Our starting point was a 94-residue minibinder, modelled against a PDZ domain-containing protein from the oyster family, Ostreidae.

The starting design: SNKEKLKQFARPIRMAKKRIRKLERKGALTKKDKKELKKLLKKLEKLFKKRVAVFKKGEGGENAKKMAKLDKKMDKVIKKMLDILTDYDPPNNQ

The target, possibly a single domain of that protein: MATMNIQLNKQNVGEPWGFRLQGGQDFRQQLMIKKVQANSPCAGRLSPGDAVVGINNYNARELTHAQAQNLIRQSGNNLQLTVLRETI

Predicted starting complex, target first:
Amino acid sequence: MATMNIQLNKQNVGEPWGFRLQGGQDFRQQLMIKKVQANSPCAGRLSPGDAVVGINNYNARELTHAQAQNLIRQSGNNLQLTVLRETI
Amino acid sequence: SNKEKLKQFARPIRMAKKRIRKLERKGALTKKDKKELKKLLKKLEKLFKKRVAVFKKGEGGENAKKMAKLDKKMDKVIKKMLDILTDYDPPNNQ
């Protein structure tokens, strides 16, 4: 597992980032990237199975699902995710 | 603590029920997914009842091992439910 800081940028606030987030402290499940849409702002930068441990300057390990979604929503067009990714 | 762990499992059960009811009201759940979610929720509730029963017997020794095994089983069931439910969430669009 390797820690990576992933910088995402999009042009319009209404544009979807293109990932689905699963889990959260309220479910006793690791926050993780479940799906990544092709041709999205996150395509080629995020992978399904990435564990989300940071959202911008916030530690995401203790966030509920809704809290994580709110922080992502508040980022506007620039979002930094810190992820743990399985390595070969 | 084990008491805090019991609270942590009650919350996912409540949230899963709420999410399922919302999707049912919208008519969004496929027949296959509704059936599987109902099965998983029943299993989760049964495991939770067992977890509470073991907790009431005591927190140490063999009971601690039994509770840890039940917690792992509940986490697996919760993951299976989330695997289904997440497909119904919109993509992050903020």

Every structure and every change in binding that I describe was computed, not measured.

The binder met the target with two helices and a tail. From helix 1, Q8, F9, R11, P12 and M15 lay along the target's Q25 to R28. On helix 3, D75 formed a salt bridge with target R28, L82 nestled among target Q22, F27 and Q29, and D83 and D87 paired with target K34 and K35. In the tail, the backbone of N92 hydrogen-bonded to the target's backbone at W17 and F19. Each new design was made from the best so far, which I'll call the reference.

## Design 1: K38→A

K38→A, in the binder's helix 2, scored about the same as the starting design. Neither the lysine nor the alanine kept up any contact with the target, which probably explains why removing the charge mattered so little. The starting design remained the reference.

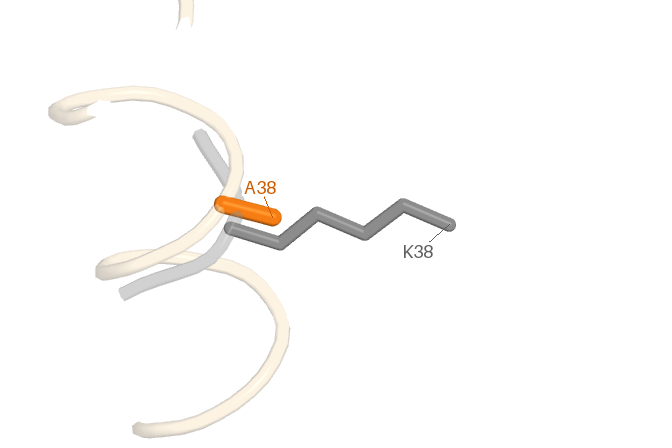
K38→A is shown with the old side chain gray and the new one orange; target residues are blue in close-ups, but none is near enough to draw here. Only one of the repeated predictions is pictured each time, with dashes for its possible hydrogen bonds; the text counts only contacts that most of the models share.

## Design 2: D75→Q

In helix 3, D75→Q was predicted to impair binding. The backbone hydrogen bond with target Q29 survived, but neutral glutamine could not form the salt bridge to target R28. Binder I78 picked up a contact with target F27, apparently too little to compensate, and D75 stayed.

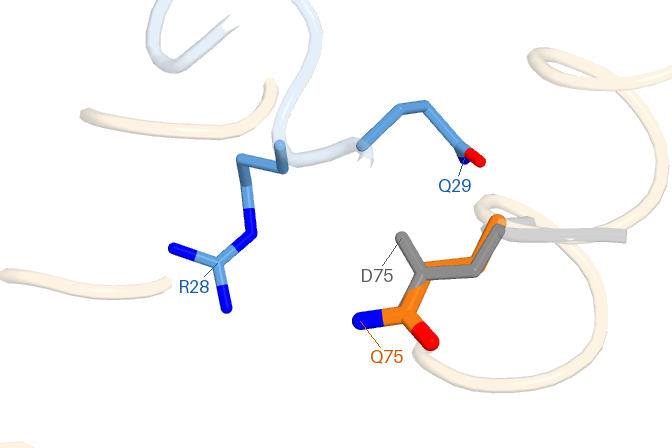
D75→Q is shown with target R28 and Q29.

## Design 3: P12→A

Over in helix 1, P12→A scored above the reference. Alanine still rested against target F27 and added a hydrogen bond between its backbone and that of target D26, while binder R19 also reached F27. Proline lacks a backbone NH and tends to distort helices, so replacing it may have let this helix settle more comfortably. This design became the reference.

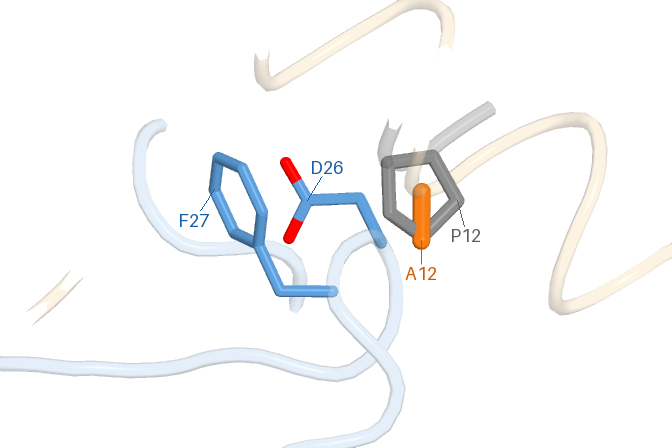
P12→A appears beside target D26 and F27.

## Design 4: A16→L

One helical turn along, A16→L left predicted binding essentially unchanged. Alanine had only grazed target F27, whereas leucine made a fuller contact with it. So extra hydrophobic contact brought no automatic reward, and the mutation was not kept.

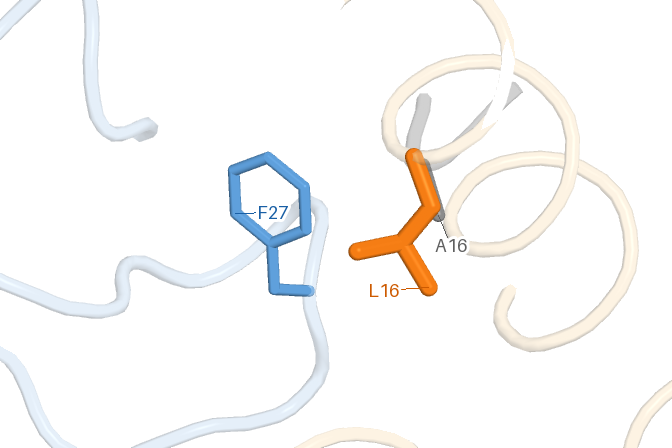
A16→L is drawn with target F27.

## Design 5: Q94→N

At the tip of the tail, Q94→N scored level with the reference. By this stage the glutamine only brushed target W17, Q69, I72 and R73. The shorter asparagine lay against target V13 instead, and binder P91 met target G18. The tip seemed able to shift at little cost, and Q94 remained.

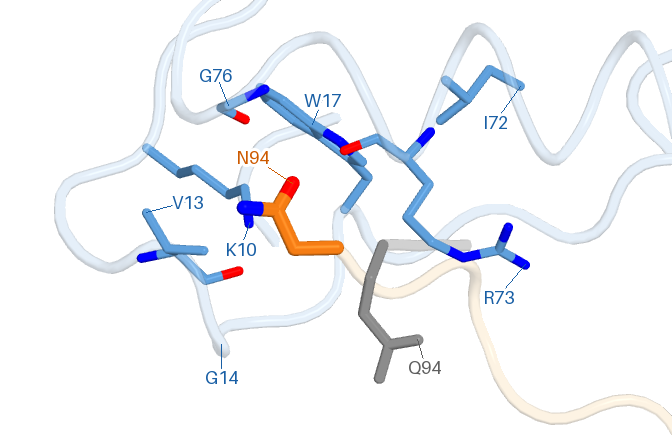
Q94→N is shown among target residues including V13, W17, I72 and R73.

## Design 6: D75→E

Back on helix 3, D75→E scored far below the reference. Notice that glutamate kept both the salt bridge to target R28 and the backbone hydrogen bond with target Q29. The losses came in helix 1, where R11 gave up its hydrogen bond to target Q25 and R19 left target F27. Perhaps accommodating the longer side chain displaced the binder. The charge alone was evidently not enough.

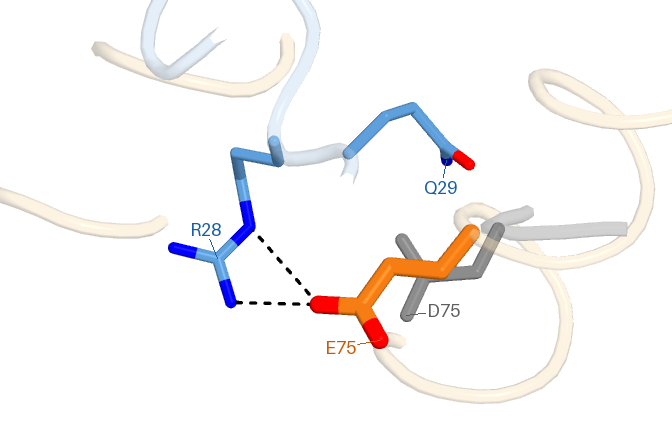
D75→E appears alongside target R28 and Q29.

## Design 7: D83→G

Further along helix 3, D83→G made no real difference to predicted binding. Glycine lost the hydrogen bond to target Q22 and the salt bridge to target K34. Binder T86 also lost its hydrogen bond to Q22, and binder R19 its contact with target F27. Polar interactions compete with water, so their net value here may have been small. The reference kept D83.

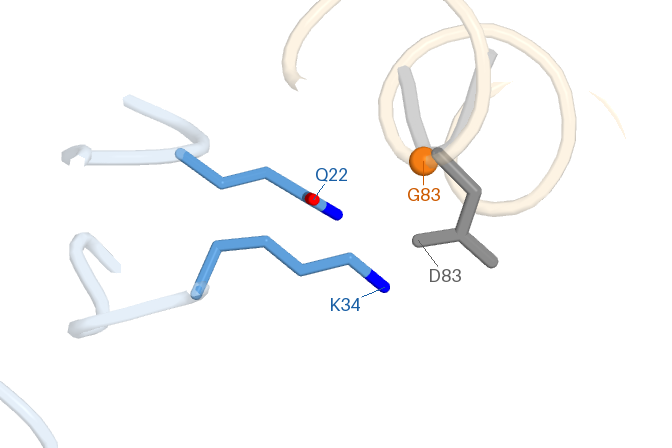
D83→G is shown with target Q22 and K34.

## Design 8: A12→W

A12→W, in helix 1, was predicted to impair binding severely. Alanine had sat right against target D26 and F27. With tryptophan, the binder could not be placed reliably, so I have no new contacts to describe. A reasonable guess is that the large ring did not fit.

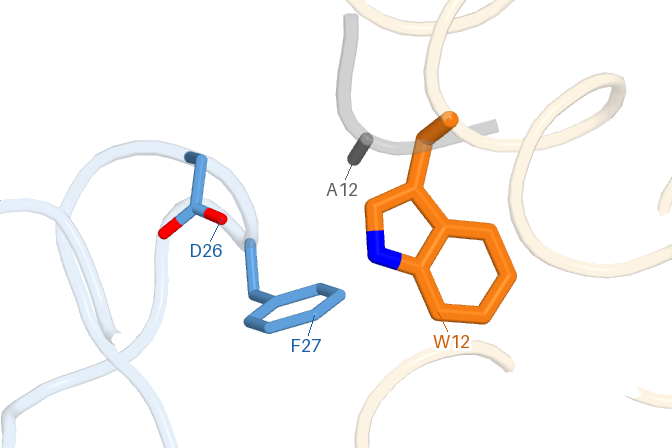
A12→W is drawn with target D26 and F27.

## Design 9: L82→D

With L82→D in helix 3, the design fell far below the reference. Leucine's packing against target Q22, F27 and Q29 gave way to a hydrogen bond with the backbone of target G23. Nearby polar contacts reshuffled, with binder D87 taking over the salt bridge to target K34 from binder D83. Losing the packing and putting a charge in its place were probably both costly.

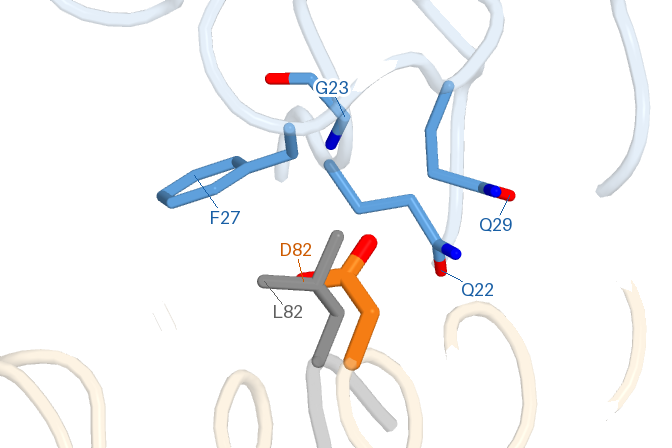
L82→D is shown among target Q22, G23, F27 and Q29.

## Design 10: D75→S

D75→S scored below the reference. Like glutamine, serine kept the backbone hydrogen bond with target Q29 and lost the salt bridge to target R28. Taken together with glutamate, these results suggested that this helix 3 position needed both a negative charge and aspartate's short reach.

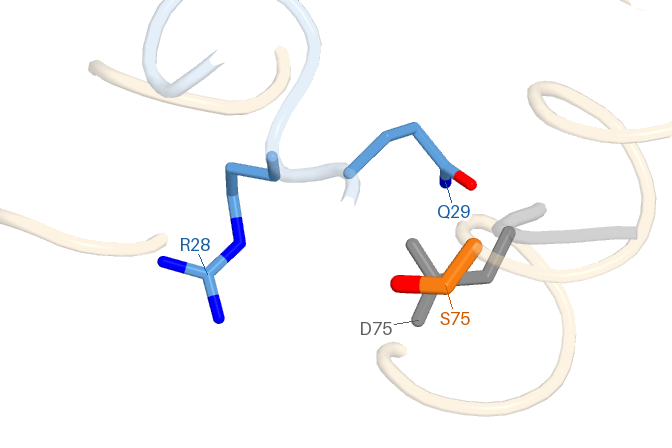
D75→S appears with target R28 and Q29.

## Design 11: L82→A

L82→A was predicted to impair binding greatly. Alanine still touched target F27 but no longer reached target Q22 or Q29. In helix 1, R11 lost its packing against target D26, and A12 and M15 lost theirs against F27. New contacts further along helix 3 did not make up for this. Since no charge was introduced, leucine's bulk itself seemed to matter, perhaps in seating both helices.

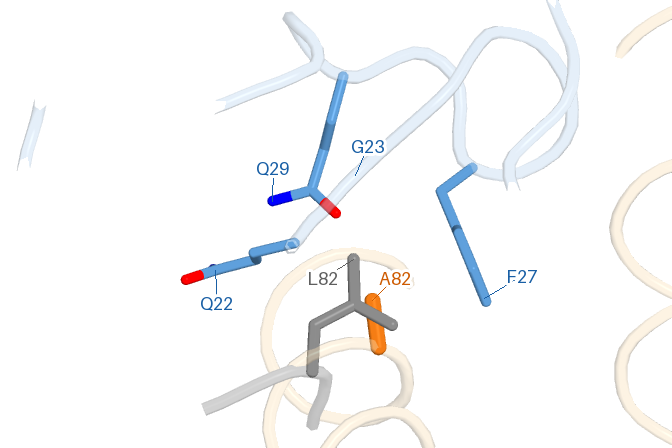
L82→A is drawn with target Q22, G23, F27 and Q29.

## Design 12: F9→Y

In helix 1, F9→Y scored far below the reference. Tyrosine lay against target R28 as phenylalanine had, and even added a hydrogen bond to it. These contacts did not explain the drop. The hydroxyl might have been awkward to accommodate, but that is speculation. F9 stayed.

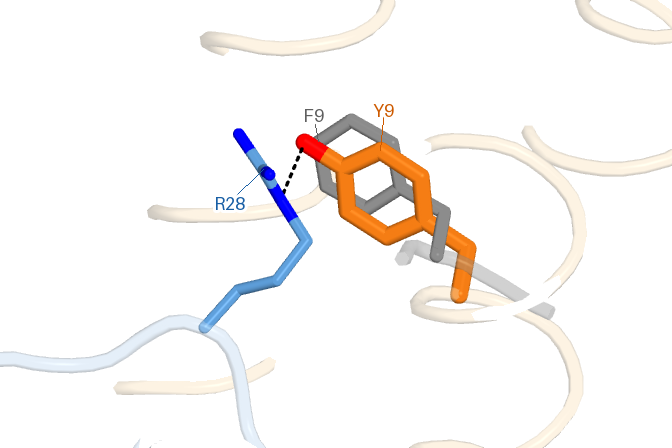
F9→Y is shown beside target R28.

## Design 13: D89→E

In the loop after helix 3, D89→E was predicted to improve binding. Glutamate preserved the backbone hydrogen bond with target R20 and also reached target H65, both resting against it and hydrogen-bonding to it. The extra methylene that had been so costly at binder position 75 apparently brought a new partner within range here. This design, carrying P12→A + D89→E, became the reference.

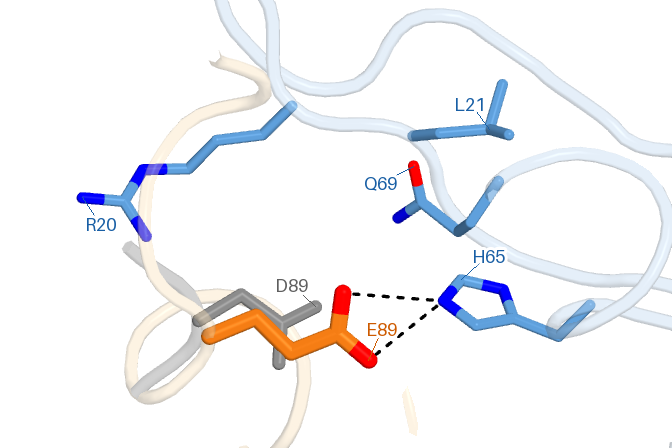
D89→E appears with target R20, L21, H65 and Q69.

## Design 14: A12→L

A12→L scored below the new reference. Leucine kept the contact with target F27, but its helix 1 neighbours suffered: R11 lost hold of target Q25 and D26, and M15 came away from F27. Binder Q8 and T86 gained hydrogen bonds, to target Q25 and R20 respectively, without rescuing the design. As with tryptophan, the likely problem was too much bulk.

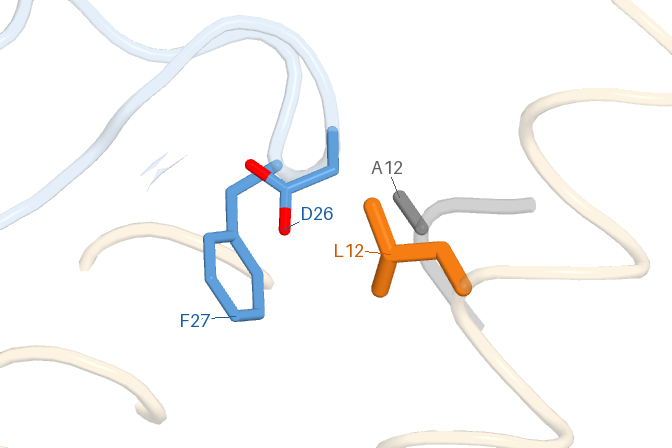
A12→L is shown with target D26 and F27.

## Design 15: R11→E

Next door, the charge reversal R11→E was predicted to impair binding. Arginine had hydrogen-bonded to target Q25 and lain against target D26, while glutamate kept only a glancing contact with D26. Besides losing those interactions, an acidic side chain was probably a poor neighbour for the target's aspartate. R11 was retained.

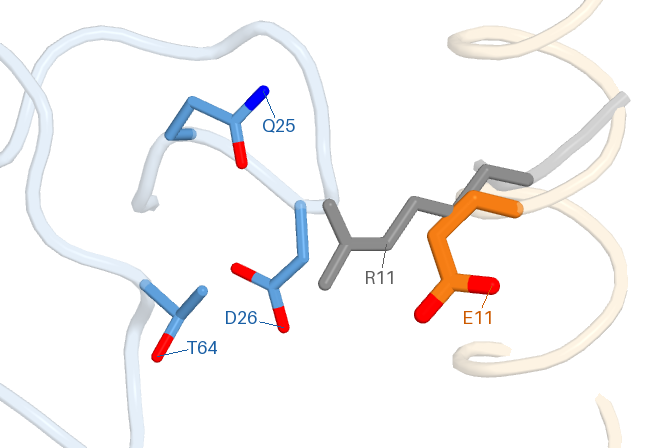
R11→E is drawn with target Q25, D26 and T64.

## Design 16: M15→E

M15→E, also in helix 1, scored on a par with the reference. Glutamate leaned on target F27 as methionine had, although its charge came close to that of target D26. Its methylene groups may have supplied enough packing, with any repulsion softened by water. The reference kept methionine.

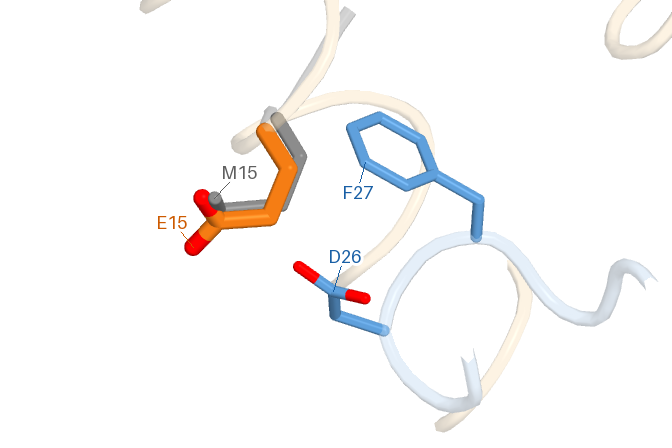
M15→E appears beside target D26 and F27.

## Design 17: N93→R

In the tail, N93→R left predicted binding about where it was. Asparagine had only skimmed target K10 and the loop from V13 to W17. Arginine ended up near target R73, another positive charge, with no evident penalty, possibly because the tail had room to adjust. The mutation was not carried forward.

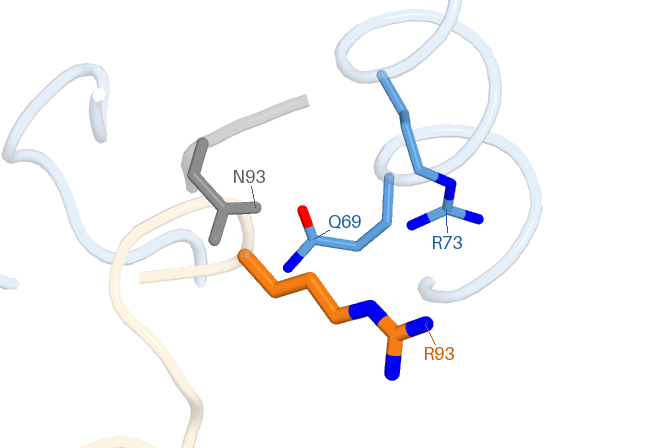
N93→R is shown with target Q69 and R73, with the old binder laid onto the new pose.

## Design 18: D83→H

On helix 3, D83→H scored below the reference. Histidine kept the hydrogen bond to target Q22 and lost the salt bridge to target K34. Remember, though, that glycine had lost that bridge without penalty in an earlier reference. The likelier problem was therefore histidine itself, whose bulkier ring may have fitted poorly beside Q22 and K34.

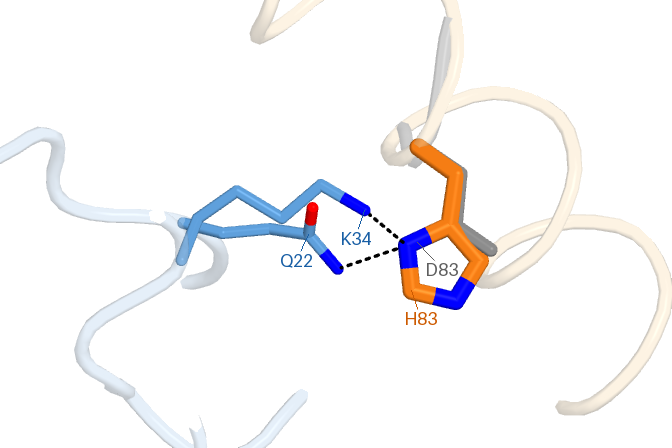
D83→H is drawn with target Q22 and K34.

## What this target wants

The best design overall was design 13, with P12→A + D89→E. It scored far above the starting design, and its interface was predicted with confidence.

Its sequence: SNKEKLKQFARAIRMAKKRIRKLERKGALTKKDKKELKKLLKKLEKLFKKRVAVFKKGEGGENAKKMAKLDKKMDKVIKKMLDILTDYEPPNNQ

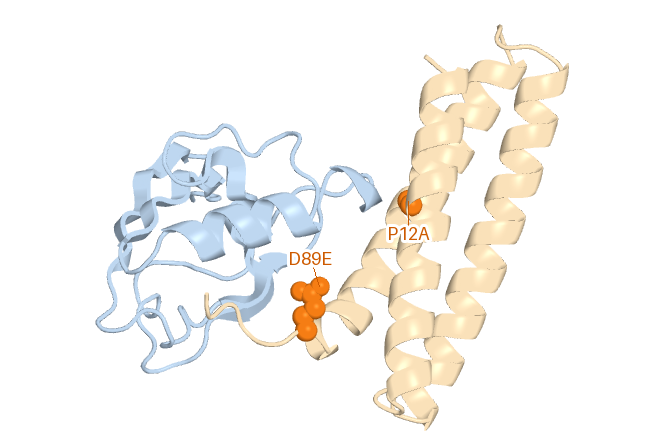
The whole final complex is shown with the target pale blue, the binder pale orange, and the changed side chains, A12 and E89, as orange spheres.

So what did the predictions favor? Above all, they favored a close fit around target F27, R28 and Q29. Binder position 82 needed leucine's hydrophobic bulk, and both alanine and aspartate were very costly. Position 12 needed something small, with alanine preferred to proline, leucine and especially tryptophan. Facing target R28, the binder did best with phenylalanine at 9 and aspartate at 75.

Around that core, the predictions favored arginine over glutamate at binder position 11, beside target Q25 and D26, and glutamate at 89, long enough to reach target H65. Binder positions 15, 16, 38, 93 and 94 each tolerated the one mutation tried, while 83 accepted glycine but did less well with histidine.

For predicted binding, then, avoid crowding position 12, shrinking or charging 82, making 11 acidic, or neutralizing 75. And be wary of mutations that look conservative near target R28: both F9→Y and D75→E kept their own contacts, yet scored far below the reference.